# Designing a nanobody against a Morganella DUF551 domain-containing protein

The target is a DUF551 domain-containing protein from Morganella, possibly a single domain of it: MQNRISHIEPQRDEYGFWSHPEIPAMEAPDEVKAWLNENNLEYGRTNLEDDLNSDDPAWVAYFENGNPDCSLWQPTPPAGDGWIMAWITDTDDGPACVWVRYKD

The starting nanobody, numbered sequentially along its chain, is: QVQLQESGGGLVQAGGSLRLSCAASGTIVSLSTSGWYRQAPGKEREFVATIYRLGGTKYADSVKGRFTISRDNAKNTVYLQMNSLKPEDTAVYYCAVADADPLPAYYWGQGTQVTVSS

Computed backbone of the complex, before any changes:
């Protein structure tokens, strides 16, 4: 079991991606799912494509202009309280923010 | 799932060059984020380079200016061009391709040995 994860301000790289420093590096999808379960965490996900209107400058820059830099995007947390930003990551569907929350 | 095969390693003198390749096969996935890591004997695996879906690149300070990551999407292949090689670059080099759904984790190759002699 890990110490409780802190809410911290992301230190995004020059393309706007980030990994929470208190979350251990995990090499396989099943390891990440096991880690969530062991720490009594649930997750949520926000995709840039769905989070912003298609005329938003950050949306246009990434999806229309092919700019790899998503730093203008400020991901919206999922509904409810207690969400901690865990990753801002690149995916097949564009940039995504993964959030974690302790279960009640 | 995704299977990764590295190639292009070998023995080279300091100052030389090598080009590593990583071919992805199996379930077809877009190579949204790919990277190279390396591990020298008795050390932890360390980051070398990343290429993002839209072509942005990031490098470890120790290789910046000497190594170049690139990708050929038509061949599902990621490359690492390594120039001005040093004995300190000696390691097993692993390619990694991001898992697209839903959590960030990498599929890893088996590795290719790079040995740089002085």
């Amino acid at each position: 079991m890990q110490n409780r994860i802190s809410h911290i301000e992301p230190q995004r790289d020059e393309y706007g991606f980030w990994s929470h420093p208190e979350i251990p590096a995990m090499e396989a999808p099943d390891e990440v799912k096991a880690w969530l379960n062991e720490n009594n965490l649930e997750y949520g996900r926000t995709n840039l494509e769905d989070d912003l209107n298609s005329d938003d400058p950050a949306w246009v820059a990434y999806f229309e202009n092919g700019n790899p830099d998503c730093s203008l995007w400020q991901p919206t947390p999922p509904a409810g309280d207690g969400w901690i930003m865990a990753w801002i990551t690149d995916t097949d569907d564009g940039p995504a923010c993964v959030w974690v929350r302790y279960k009640d | 799932q995704v299977q990764l095969q590295e190639s292009g390693g070998g023995l080279v003198q300091a100052g030389g060059s090598l080009r590593l390749s990583c071919a992805a096969s199996g379930t077809i996935v877009s190579l949204s984020t790919s990277g190279w890591y390396r591990q020298a004997p008795g050390k932890e695996r360390e980051f070398v380079a990343t290429i993002y879906r839209l072509g942005g690149t990031k490098y470890a300070d120790s290789v910046k200016g000497r190594f170049t990551i690139s990708r050929d999407n038509a061949k599902n292949t990621v490359y690492l061009q390594m120039n001005s090689l040093k004995p300190e670059d000696t390691a097993v080099y692993y390619c990694a391709v991001a898992d697209a759904d839903p959590l960030p984790a990498y599929y890893w190759g088996q590795g290719t040995q790079v040995t740089v002699s002085s």

All structures and binding effects described here are computed predictions, and none has been measured.

## The binder's CDR2 and neighbouring loops

G56L in the binder, when compared with the starting baseline, produces much looser predicted binding. G56 sits in CDR2 and only grazes the target's Y15 and P68. With leucine there, the model cannot settle on a bound arrangement. Glycine takes little room and allows unusual backbone angles, and either property may matter here.

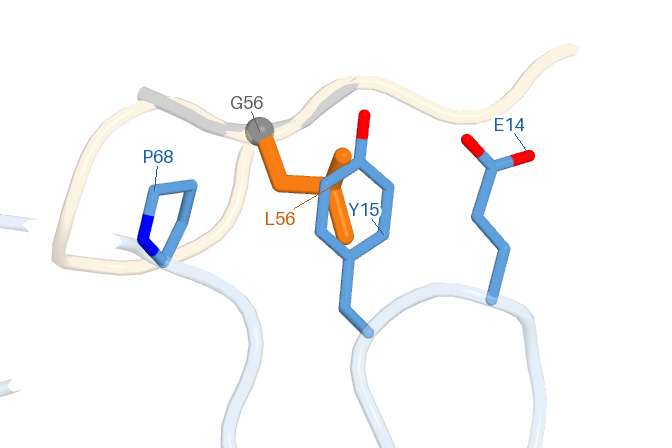
G56L, laid onto the earlier design's pose near target E14, Y15 and P68, with the old side chain gray, the new one orange and target residues blue. Throughout, dashed lines are the polar contacts of just the one model drawn; the discussion ignores those that don't recur across predictions.

It would seem that S30N with Y52W leaves predicted affinity far lower. The binder's S30, in CDR1, merely brushes target D92. Its Y52, in CDR2, hydrogen-bonds to target D13 and rests against Y15, F17 and D90. Tryptophan is larger and lacks tyrosine's hydroxyl, so it may fit poorly, but this design has no reliable pose to inspect.

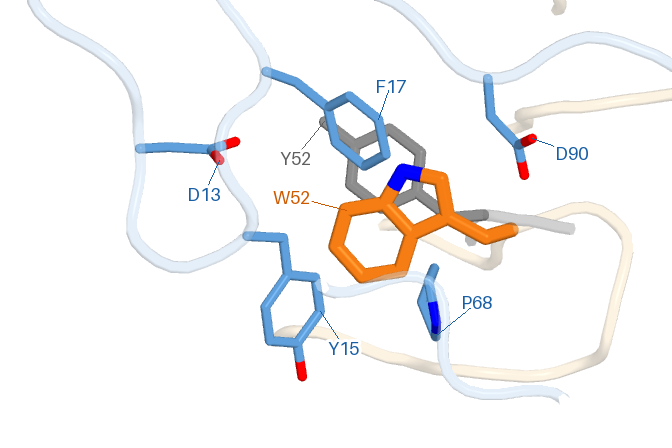
Y52W with target D13, Y15, F17, P68 and D90.

With Y52W and D101S, the binder is expected to hold the target far more loosely. D101, in CDR3, makes only glancing contact with target R45, and serine removes its charge. Again no dependable complex emerges. Y52W is common to both paired designs, which makes it the likely cause, although neither isolates it.

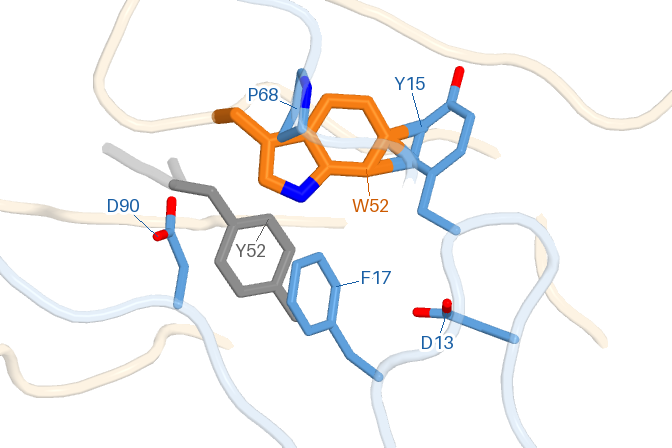
Y52W beside target D13, Y15, F17, P68 and D90.

R53F and A100Y together produce much looser predicted binding than the baseline. The binder's R53, in CDR2, hydrogen-bonds through its backbone to target D90 and lies against D92, while A100 in CDR3 skims target R45 and T91. The new design cannot be placed reliably. Losing a positive charge beside an acidic loop could be responsible, as could crowding by either ring.

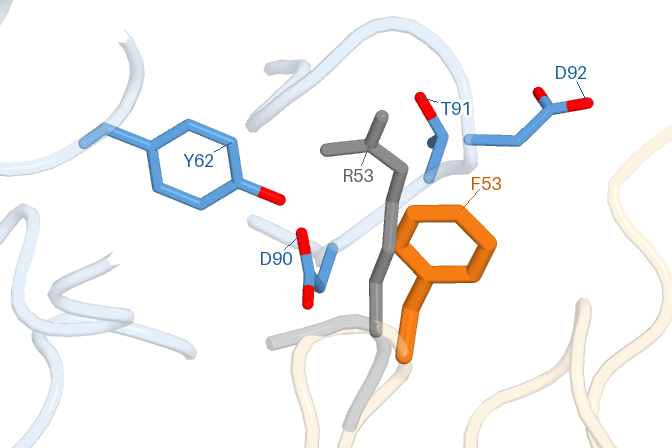
R53F with target Y62, D90, T91 and D92.

## Charged patches around target D13 and R45

It would seem that T33Y with K58L leaves predicted affinity higher. In CDR1, T33 gives up a hydrogen bond to target D90, and Y33 finds no steady partner. In CDR2, K58 trades its salt bridge with target D13 for leucine's contact along D13, E14 and Y15. Exposed salt bridges often contribute little because water competes for both charges, so covering this loop may be worth more. The credit cannot be divided, and both substitutions enter the baseline.

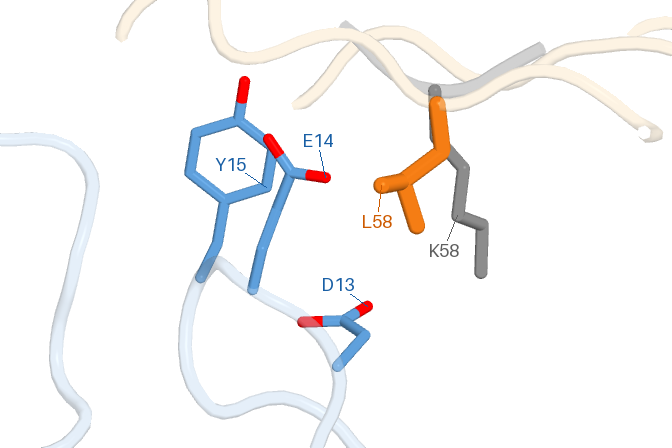
K58L with target D13, E14 and Y15.

Given A98V and D101E, both in CDR3, the binder is predicted to grip the target far more tightly. Position 98 has no steady target contact before or after. E101, however, forms a salt bridge with target R45, which D101 hardly reached, plausibly because glutamate is one carbon longer. The binder's Y33, L103 and P104 also gain contact with target D90, V98 and T89 respectively, while its S32 loses contact with target T91 and the D92 backbone. V98 in the binder may help indirectly, and both substitutions are carried forward.

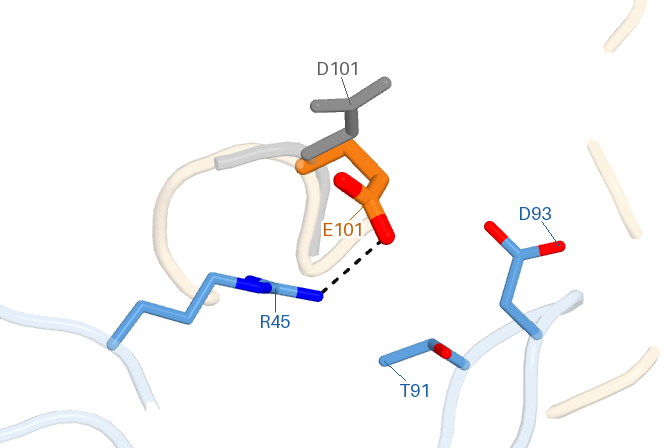
D101E with target R45, T91 and D93.

## CDR2 beside target P68

G56L, made on this updated baseline, produces much looser predicted binding. This time the leucine can be seen pressing against target Y15 and P68, which glycine only grazes. Meanwhile the binder's Y33 and Y52 lose contact with target D90, and its R53 loses a hydrogen bond to the D92 backbone. The added bulk appears to shift the binder, gaining local contact at its neighbours' expense.

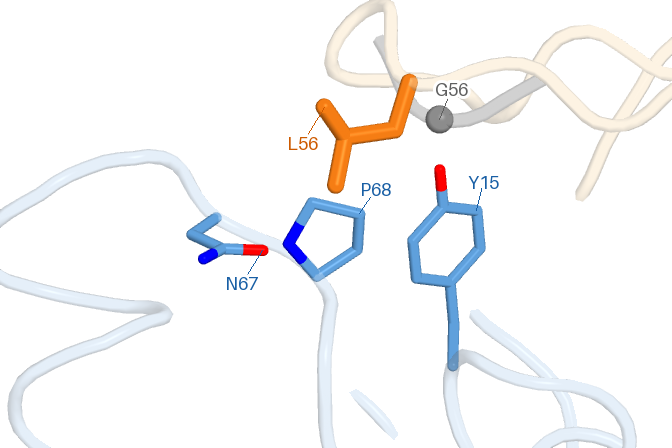
G56L with target Y15, N67 and P68.

It would seem that L54S leaves predicted affinity about where it was. The binder's L54 lies against target Y62, G66 and P68. Serine keeps Y62 and P68, loses G66, and hydrogen-bonds to target D90 through both backbone and side chain. In CDR1, hydrogen bonds rearrange and Y33 loses its contact with target D90. Polar gains may offset the lost hydrophobic surface, and the baseline keeps leucine.

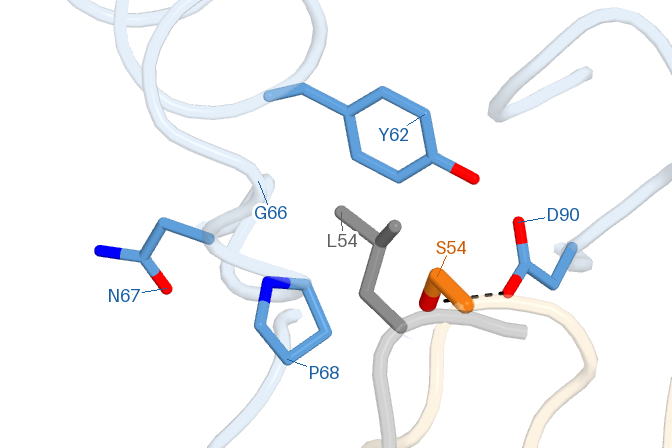
L54S with target Y62, G66, N67, P68 and D90.

## The target's hydrophobic patch and the D90–D92 stretch

With Y33K and L103A, the binder is expected to bind much like the baseline. K33 has no steady contact where Y33 touched target D90. In CDR3, L103 spans a hydrophobic patch formed by target V32, L36, Y43 and V98, whereas alanine contacts only W87. The contacts do not explain why this loss costs so little, though reshuffled hydrogen bonds from the binder's residues 30–32 to target T89 and D92 might compensate. Neither substitution is kept.

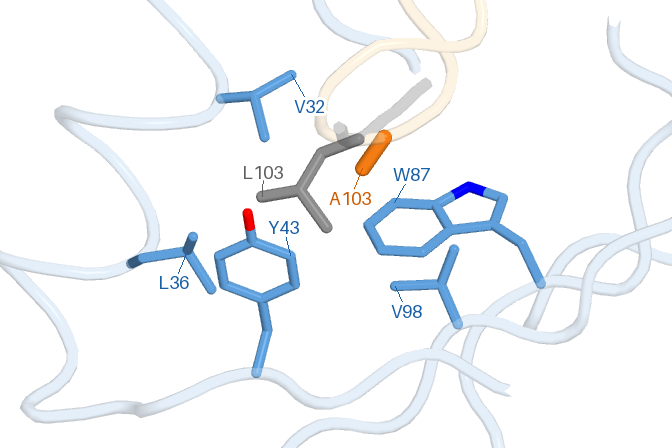
L103A with target V32, L36, Y43, W87 and V98.

L54V in the binder produces much looser predicted binding than the baseline. Valine touches the same target residues as leucine: Y62, G66 and P68. Yet the binder's Y33 and Y52 lose target D90, and its R53 loses the bond to the D92 backbone. Since the smaller serine is tolerated, size alone is an unlikely cause. Valine branches close to the backbone and cannot make serine's side-chain hydrogen bond, so it may disturb the loop without compensation.

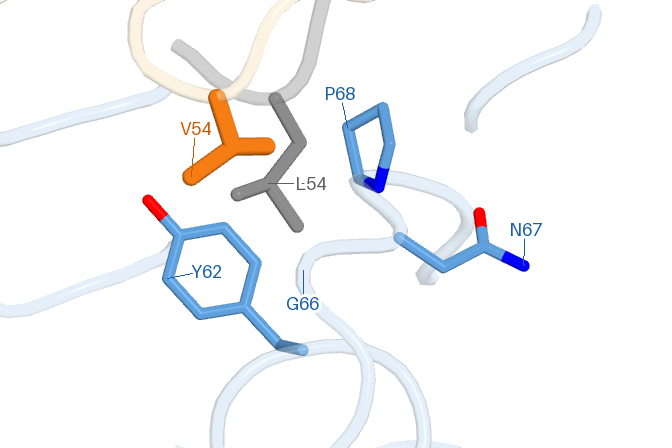
L54V with target Y62, G66, N67 and P68.

It would seem that S32R with Y107W leaves predicted affinity lower. In CDR1, a hydrogen bond from S32 to target D92 becomes a salt bridge. In CDR3, W107 lies against target A28 and P29, where tyrosine only brushed P29. Both look like gains, so the contacts do not account for the decline, and the baseline stands.

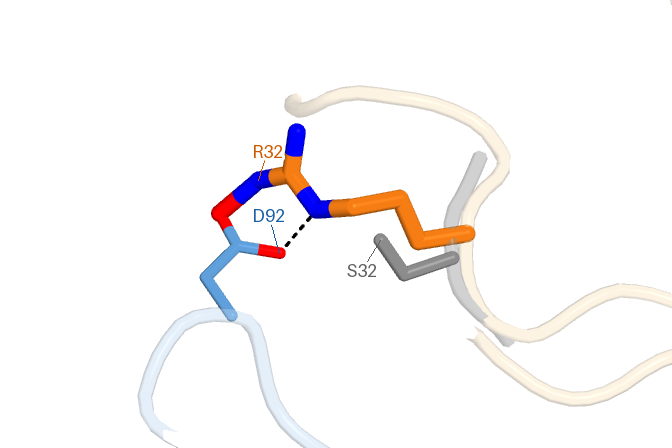
S32R with target D92.

Carrying L103Y, the binder is predicted to hold the target about as well as the baseline does. Tyrosine retains target V32, L36 and Y43 but loses V98, while the binder's A100 gains contact with target T89. The patch seems to accept different side-chain sizes without rewarding extra bulk. Leucine stays.

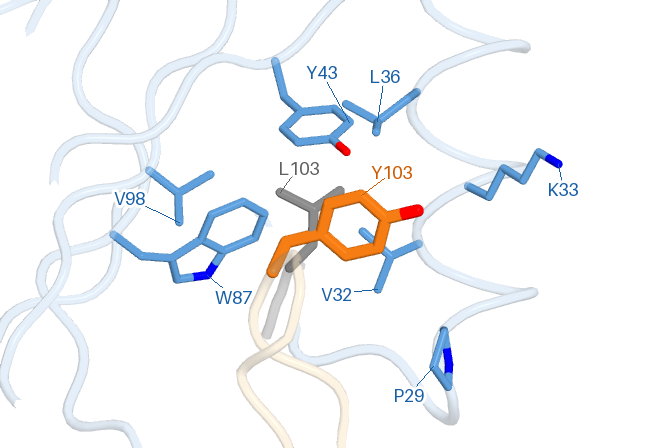
L103Y with target P29, V32, K33, L36, Y43, W87 and V98.

## CDR1 and the edges of the interface

V29S in the binder produces tighter predicted binding than the baseline. Neither residue at this CDR1 position contacts the target steadily. Elsewhere, the binder's A100 gains target T91 and its L103 gains target W35, while R53 loses its bond to the target's D92 backbone. The effect is presumably indirect, perhaps a change in loop shape that seats CDR3 better. S29 joins the baseline.

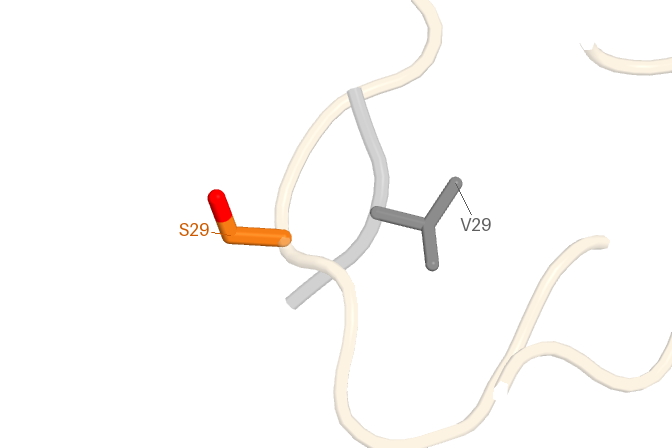
V29S, with no target residue close enough to be drawn.

It would seem that S32L with Y107D leaves predicted affinity far lower. The binder's S32 touches target T91 and D92 and hydrogen-bonds to D92, while leucine keeps only plain contact with D92. Its Y107 rests on target A28, whereas aspartate just grazes E27, an unpromising neighbour of like charge. The binder's A100, L103 and P104 also lose target T91, W35 and T89 respectively. Either substitution could be responsible, and neither is kept.

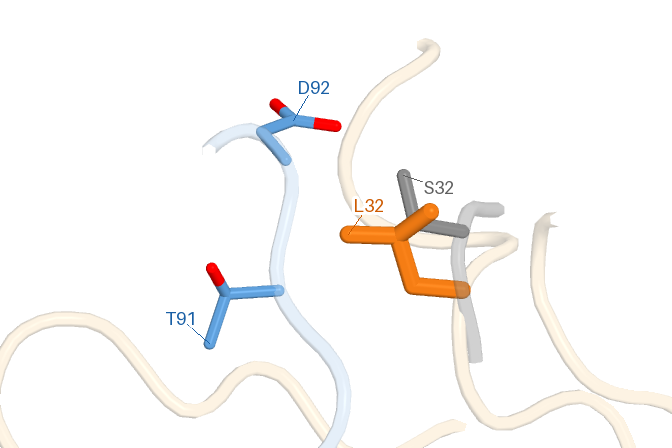
S32L with target T91 and D92.

With Y33L and L58R, the binder is expected to bind far more loosely. L33 only skims target T89 and D90, where Y33 sat against D90. R58 restores a salt bridge to target D13 but gives up leucine's contact with E14. Despite a few gains elsewhere, the binder's A100 loses target T91, its L103 loses W35 and W87, and its E101 comes near the like-charged target D93. The salt bridge apparently cannot make up for these changes, so the baseline holds.

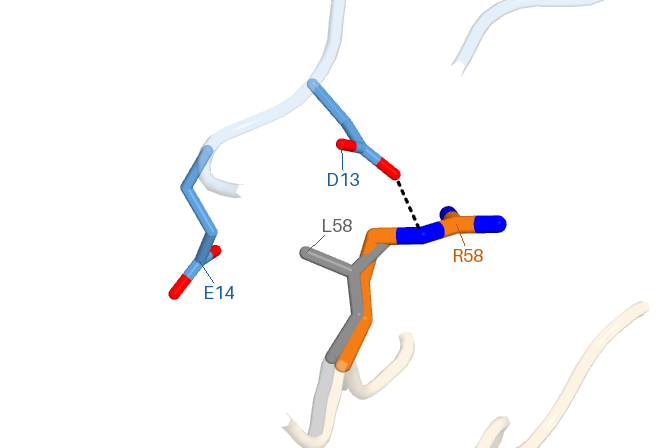
L58R with target D13 and E14.

L54M and Y107H together produce much looser predicted binding than the baseline. Methionine keeps leucine's contacts with target Y62, G66 and P68, but histidine loses tyrosine's hold on target A28. CDR1 and R53 in the binder gain polar contacts with the target, while Y33 loses target D90 and L103 loses W35. The cause cannot be assigned to either substitution, and both are dropped.

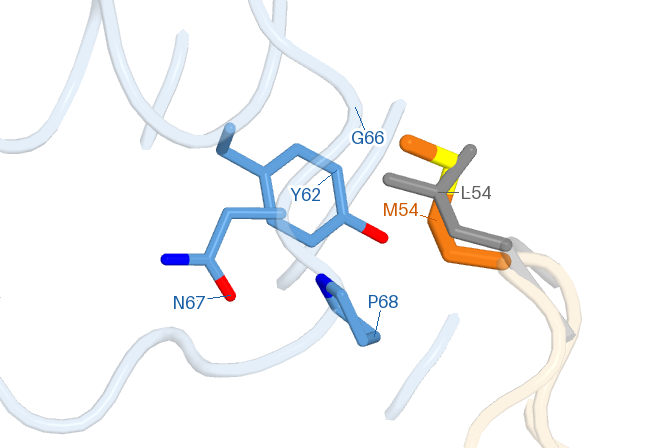
L54M with target Y62, G66, N67 and P68.

## What this target wants from a binder

The best design carries V29S, T33Y, K58L, A98V and D101E. It is predicted to bind far more tightly than the starting nanobody, with a confidently modelled interface.

Its sequence is: QVQLQESGGGLVQAGGSLRLSCAASGTISSLSYSGWYRQAPGKEREFVATIYRLGGTLYADSVKGRFTISRDNAKNTVYLQMNSLKPEDTAVYYCAVVDAEPLPAYYWGQGTQVTVSS

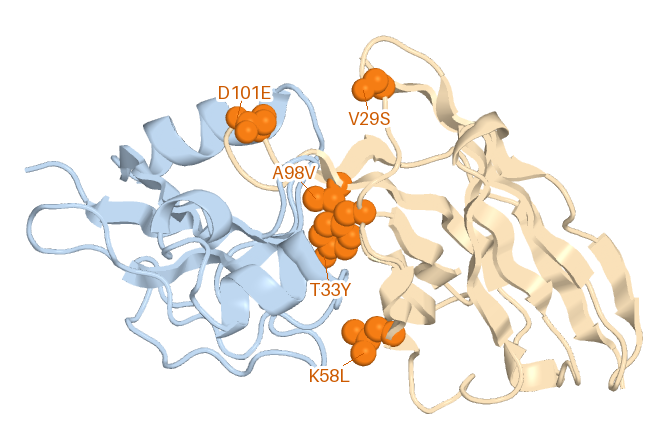
The final complex, with the target pale blue, the binder pale orange and the side chains that differ from the start as orange spheres.

In the binder's CDR3, the predictions favor glutamate at 101, long enough to reach target R45, and adopted alongside valine at 98. P102, L103 and P104 cover the target's hydrophobic patch around V32, W35, L36, Y43, W87 and V98. Position 103 tolerates tyrosine, and alanine in one pairing, but neither improves on leucine. The binder's residues 105–108 follow the target's A25–A28 loop.

In CDR2, the predictions favor keeping Y52 against target D13, Y15 and F17, R53 beside target D90 and D92, and glycine at 56. Position 54 takes leucine or serine. At 58, the better designs cover target D13 and E14 with leucine instead of offering a positive charge. In CDR1, they have serine at 29, serine at 32 to hydrogen-bond with target D92, and tyrosine at 33 against target D90.

The clearest substitutions to avoid are G56L and L54V, each predicted to weaken binding greatly on its own. Y52W, R53F with A100Y, and replacements of S32 or Y107 also accompany weaker predictions, though only in pairs. Throughout, the predictions favor side chains that preserve the fit of the surrounding loops over those that simply add a local contact.